# A minibinder at a tryptophan site on a flavodoxin-like protein

A tryptophan on a helix was the most distinctive residue of this site on a bacterial flavodoxin-like domain-containing protein. A phenylalanine and an arginine flanked it, and a nearby loop added a methionine and a leucine.

Target: MDKKILVVYGSKKGSTAEIAEKIGDTLRRKGSSVDVMDAGTVHDLTPYEKIIIGSSVYMGLWHKNVTRFMKKNIESLEKLPVWLFISGPTGPGNPIEQLDGRLYLDSLRPVIEKIHARNITCFGGKMDPKMLSPFEKWVMKRVDAPEGDFRNWKDIKIWAESICGES

Starting minibinder, 77 residues: MEFYVDYVAGNYRVRMWLRRDPDTGRLYLTGAEVYDLRDGSRPDPTVDDIRLDDEDSAEAVEDEEQLLAIARLLARR

Structure prediction before any mutation:
Amino acid sequence: MDKKILVVYGSKKGSTAEIAEKIGDTLRRKGSSVDVMDAGTVHDLTPYEKIIIGSSVYMGLWHKNVTRFMKKNIESLEKLPVWLFISGPTGPGNPIEQLDGRLYLDSLRPVIEKIHARNITCFGGKMDPKMLSPFEKWVMKRVDAPEGDFRNWKDIKIWAESICGES
Amino acid sequence: MEFYVDYVAGNYRVRMWLRRDPDTGRLYLTGAEVYDLRDGSRPDPTVDDIRLDDEDSAEAVEDEEQLLAIARLLARR
């Protein structure tokens, strides 16, 4: 119990924060001590033995608080076991296939490669039209993005449990 | 003062209208237009557009990477 897990996230509309909390709850039920924190509030990584980093994908981009966190802490992160997830696609089927396997833009590649993440995955997102700006509504209409909650909580739980088994 | 940048992706030209806040230097997206290049007609037909002229509706833009990501998203057809 002396070592902690950090789940750090960036979330635009709250959907990714809920995934991060679910991951944290799952890890806690498996006996881990877990902090779940907004990426903008994390200043010190020394208490943590494992890092889980989650980002919303908003209009094709990772959350800036997350990319800033990764760049700022890159030297610490490359020495720790790290897991990455994104959340965004709304639609039927596998979220990774919905993105054609493109989980991040080329500009982020140097950072991702330096971290040597144990796994990077993608979960479905949630689209609530009531929370969208006029521009966001126009974009979602243009791309035919379905409204609704496409988060697969079973897959999220299974992914989190796999992290507990790794050192 | 308003200006635009064009991005061509696939069969579309995406024109994004921008305004720079003179006090902060921040960029705001004030409109976008999508033109269908497949028709070959001049001028290229607009297939979609939006205006965000109200200060409260303008979308903040941090950098060119964000603009390119938006353009690629809008050109997915």

Nobody measured binding, and every structure and outcome here was predicted by computation.

The binder's third and fourth strands met target F135 and W138, while its helix ran from target L61 and M59 to R142. Each mutant was made from, and compared with, the baseline, meaning the best design at that point.

## The fourth strand and the helix

The first mutant combined D48G, I50K and R77Q. Loop residue D48 had hydrogen-bonded to target W138, strand residue I50 had touched target F135 and W138, and terminal R77 had contacted target R142 and D144. This variant was predicted to bind much less strongly. It could not be placed reliably, perhaps because a charge now faced the two aromatic rings.

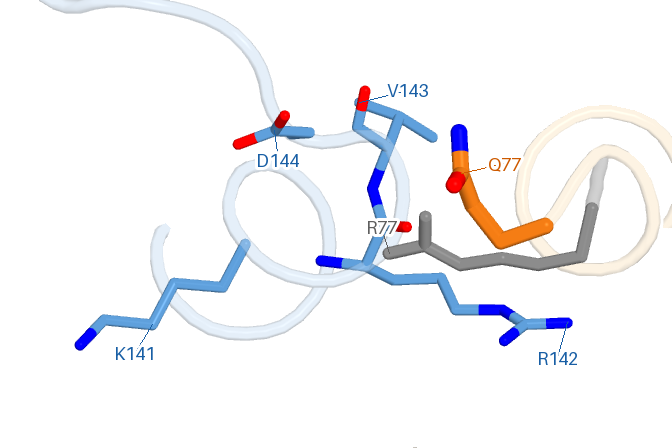
R77Q beside target R142 and D144, with the old side chain gray, the new one orange and target residues blue. Here and below, any dashes link polar atoms that lie close in one sampled model; the description keeps to bonds found in a majority of the models.

I50Q came with L74Y, replacing a helix leucine that lay against target W138, V139 and R142. Relative to the baseline, the pair made a far poorer predicted binder. No dependable complex emerged, and either glutamine's polarity or tyrosine's bulk could have spoiled the packing.

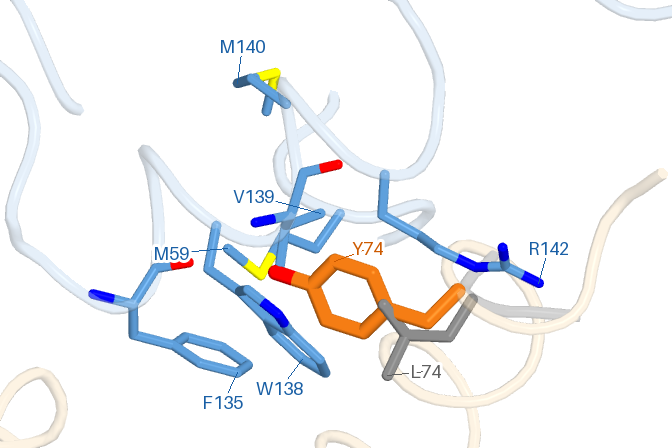
L74Y near target W138, V139 and R142, overlaid on the earlier pose.

D48I, I70V and R72A changed the aspartate at target W138, a helix isoleucine touching target M59 and F135, and an arginine near target R102. In this binder, they severely impaired modelled binding. The pose was uncertain, and any relief of charge repulsion apparently failed to offset a lost hydrogen-bond acceptor and a shorter hydrophobic side chain.

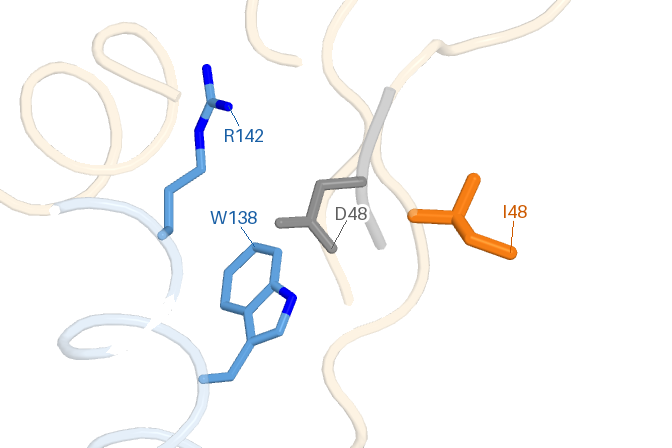
D48I near target W138 and R142, overlaid on the earlier pose.

A32G, Q66V and L73F altered a strand contact with target W138 and helix contacts with target L61 and with M59, V139 and V143, respectively. Computed binding was judged far worse than the baseline's. Glycine may have loosened the strand or phenylalanine crowded its neighbours, but there was no trustworthy geometry to check.

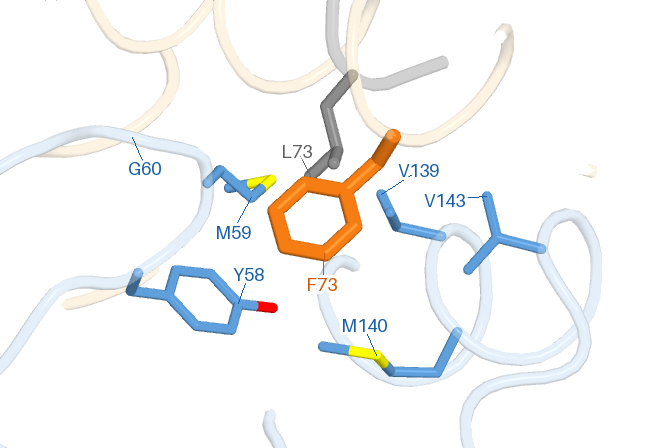
L73F among target M59, V139 and V143.

L52Y and E59P replaced a strand residue and a loop residue that both rested on target F135. The variant was expected to bind far more weakly. Its placement was unresolved, and a buried hydroxyl or a loop constrained by proline were both plausible causes.

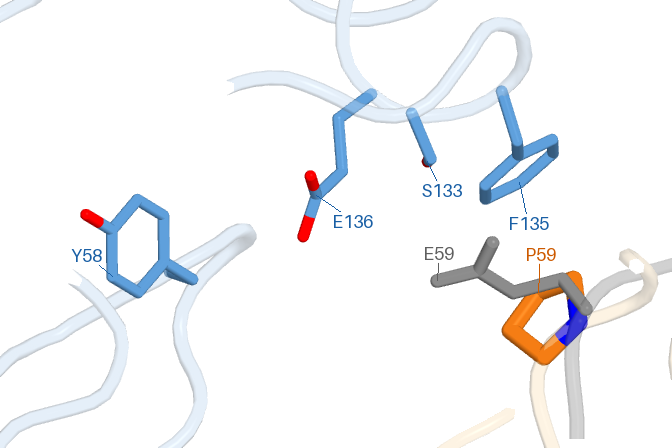
E59P near target Y58, F135 and E136.

I50R, Q66V and L74V revisited the two hydrophobic residues at target W138 and the glutamine on target L61. They were predicted to make a much poorer binder than the baseline. The complex was again ill defined, as with the earlier polar replacements of I50, although none had been tested alone.

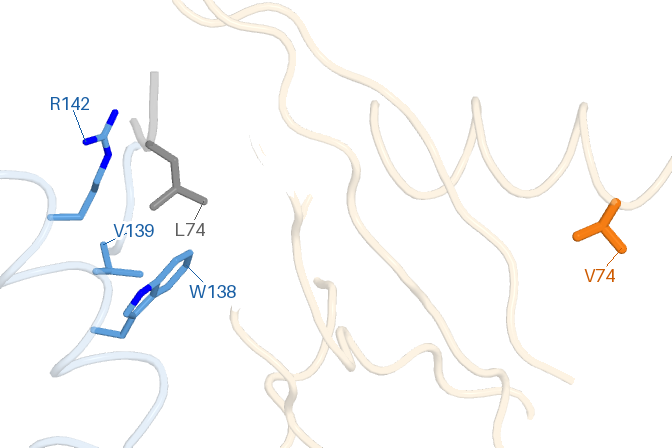
L74V near target W138, V139 and R142, overlaid on the earlier pose.

## Around the target's aromatic pair

A32V, D49R and S57D went into the still unchanged starting design. A32 had touched target W138, D49 had made a backbone hydrogen bond to it, and loop residue S57 had no steady partner. Together, the substitutions improved predicted binding and became the baseline. V32 and R49 kept those contacts and D57 reached target P134, although binder V34 left target W138 and binder E62 left target K64. Valine may have filled the space beside the indole better, or the new loop contact may have helped.

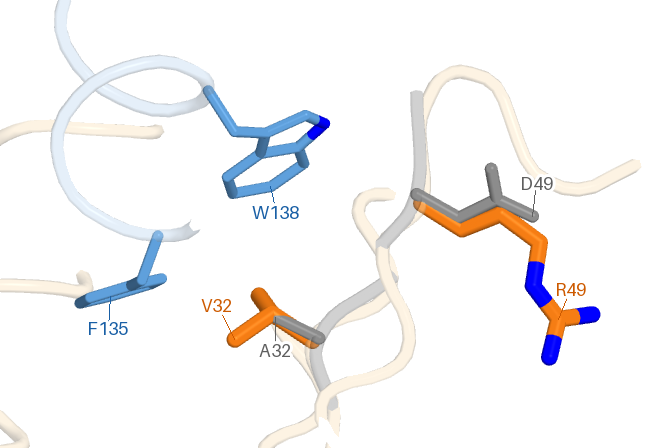
A32V and D49R beside target F135 and W138.

D57F, L73V and L74I changed that loop contact with target P134 and the two helix leucines spanning target M59, W138, V139, R142 and V143. Modelled binding was judged much worse. The binder shifted, with F57 on target F135, V73 retaining only target M59 and I74 only target W138, and binder R49 lost its backbone bond. The beta-branched replacements probably lacked leucine's reach.

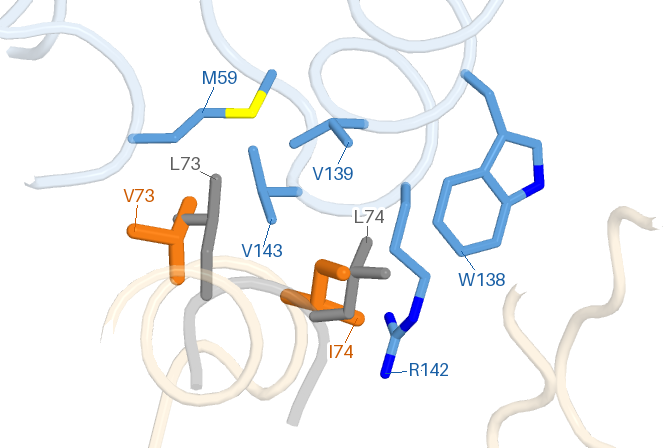
L74I and L73V with target M59, W138, V139, R142 and V143.

## The flanking loops and the sheet face

V47L and A69S replaced a loop valine that grazed target R142 and a helix alanine against target L61. This variant was predicted to bind more strongly, and both substitutions were carried forward. L47 lay against target K141 and made a backbone hydrogen bond to target R142, while S69 kept target L61 and bonded to the backbone of target M59. Binder T46 gained a backbone bond to target W138 as binder D48 let go of it. The new bonds plausibly outweighed that loss and a broken salt bridge between binder E65 and target K64.

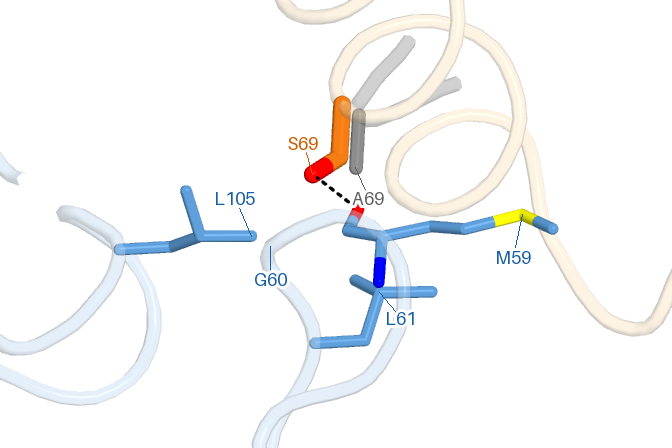
A69S beside target M59, G60 and L61.

I50K returned with E65D, changing the isoleucine on the aromatic pair and a helix glutamate that touched target L105 and hydrogen-bonded to target S107. Relative to the baseline, they made a far poorer binder in the prediction. K50 lay along target P134, F135 and W138, D65 lost the hydrogen bond, and binder T46 lost its own. Charge on a hydrophobic patch and the shorter acid were both likely costs.

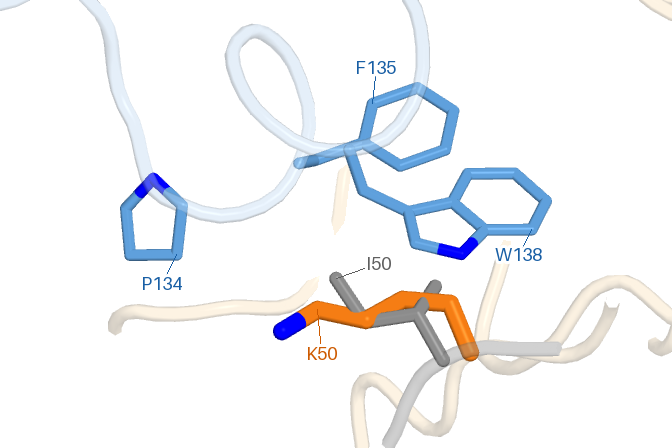
I50K against target P134, F135 and W138.

V32M, T46Y and I50V altered three partners of target W138, the last of which also touched target F135. They greatly impaired computed binding. M32 touched both rings, Y46 kept the backbone bond, and V50 reached only the tryptophan. These modest changes did not explain so large a drop.

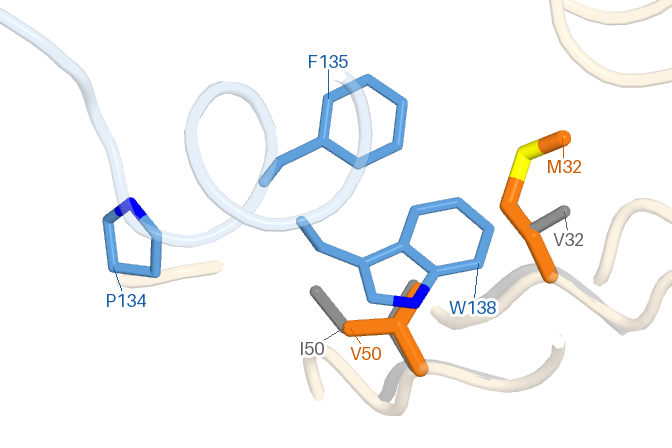
V32M and I50V near target F135 and W138.

I50V was next combined with L52F, at the strand leucine on target F135, and L68R, at a helix position with no steady contact. Predicted binding was judged better, and all three entered the baseline. V50 again touched only target W138, but F52 covered target P134 and F135, while R68 stayed clear. Binder D57 gained a main-chain hydrogen bond with target F135, and binder E59 packed against and bonded to target Y58. The larger ring may have compensated for the smaller valine.

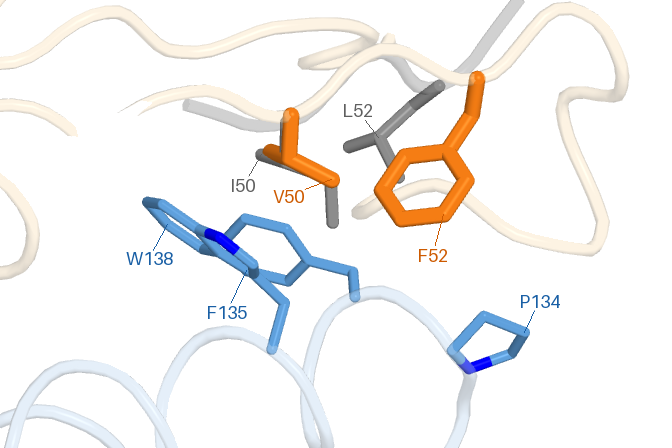
I50V and L52F against target P134, F135 and W138.

## Behind the interface and along its rim

V8I, M16L and V34I were conservative strand substitutions, and of the old residues only V34 brushed the target, at R142. The variant was expected to bind about as strongly, and the baseline stood. I34 settled against that arginine without evident benefit, and the other two still made no steady contact.

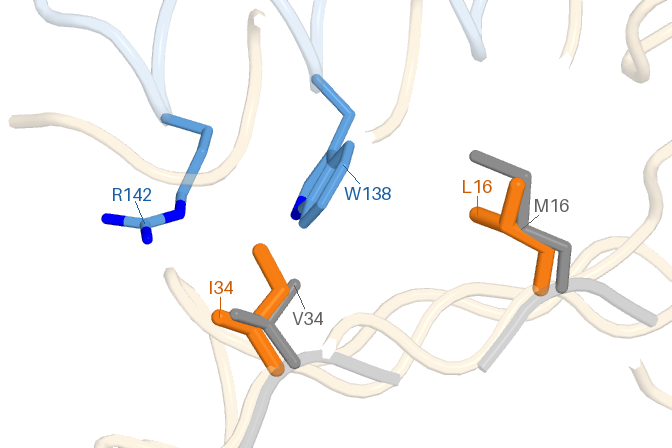
V34I and M16L with target W138 and R142.

V34I was then paired with P45G, at a loop proline with no lasting target contact. The pair made a much poorer predicted binder than the baseline. I34 again met target R142, but binder T46 and L47 lost their backbone bonds and L47 left target K141. Since V34I had just been tolerated in other company, the likelier cause was a loop loosened by glycine.

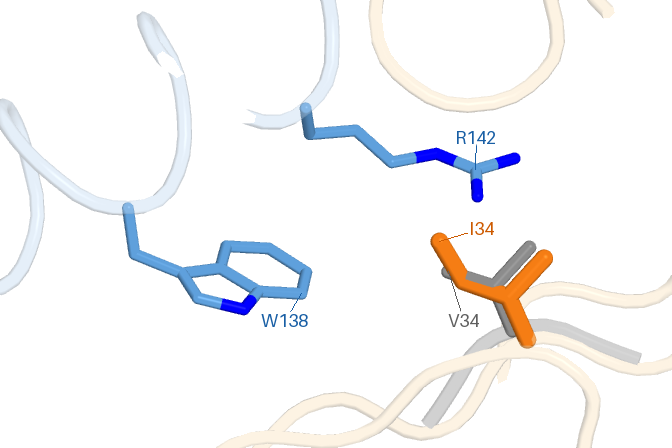
V34I beside target W138 and R142.

R49Y, E65F and S69T replaced residues that hydrogen-bonded to target W138, S107 and M59, respectively. In this binder, they sharply impaired modelled binding. Y49 kept its backbone bond, but F65 merely rested on target S107, and T69 touched target G60, L61 and L105 without serine's bond. Extra packing seemed a poor exchange for two hydrogen bonds.

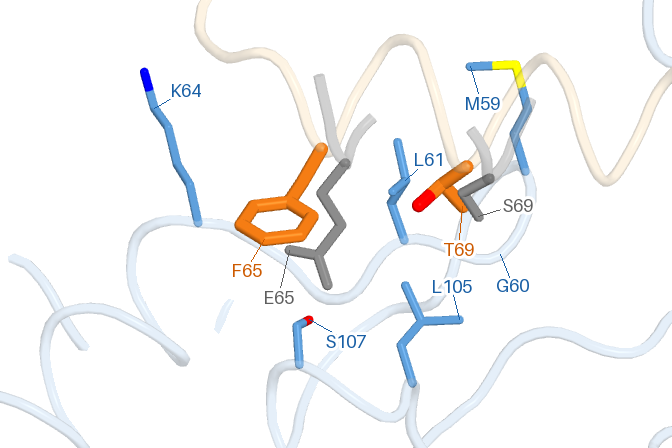
S69T and E65F near target M59, L61, L105 and S107.

F52D, E59A and D63N changed the ring on target P134 and F135, the glutamate on target Y58, and a loop aspartate paired with target K64. Computed binding was judged far worse. No credible pose remained, plausibly because an acid faced a hydrophobic patch just as two polar anchors were altered.

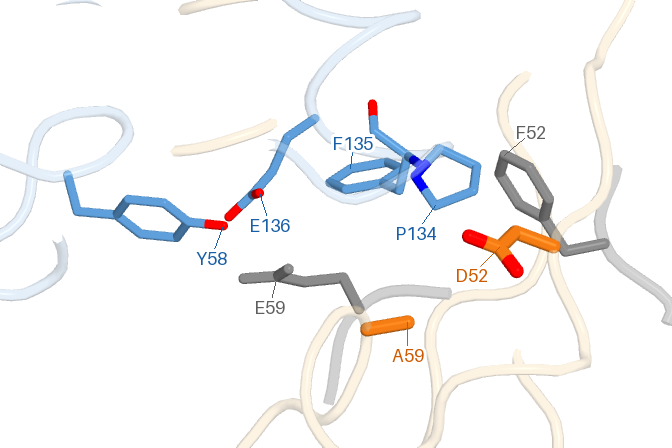
E59A and F52D near target Y58, P134 and F135, overlaid on the earlier pose.

## The whole interface

The best design carried A32V, V47L, D49R, I50V, L52F, S57D, L68R and A69S. It was predicted to bind far better than the start, with a confidently modelled interface.

Final sequence: MEFYVDYVAGNYRVRMWLRRDPDTGRLYLTGVEVYDLRDGSRPDPTLDRVRFDDEDDAEAVEDEEQLRSIARLLARR

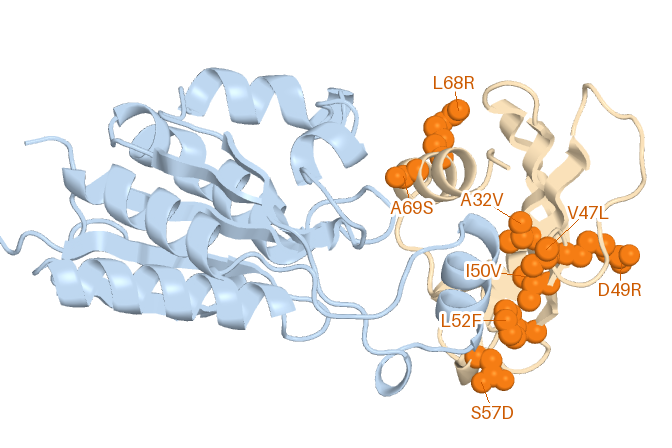
The final complex, with the target pale blue, the binder pale orange and side chains differing from the start as orange spheres.

Because substitutions always came in groups, preferences at single positions remained inferences. The predictions favored hydrophobic cover for target F135 and W138, supplied by binder L29, V32, V50, F52 and I70, with leucines at 73 and 74 reaching target M59, V139 and V143. Around this core they favored a leucine at 47 against target K141, serine at 69 for the backbone of target M59, and acids at 59, 63 and 65 for target Y58, K64 and S107. Backbone hydrogen bonds from binder positions 46, 47, 49 and 57 completed the rim, with P45 probably bracing the first two.

The predictions disfavored mutants with polar or charged residues at binder position 50, an acid at 52, replacements for the leucines at 73 and 74, glycine at 45, or side chains at 65 and 69 that gave up their hydrogen bonds.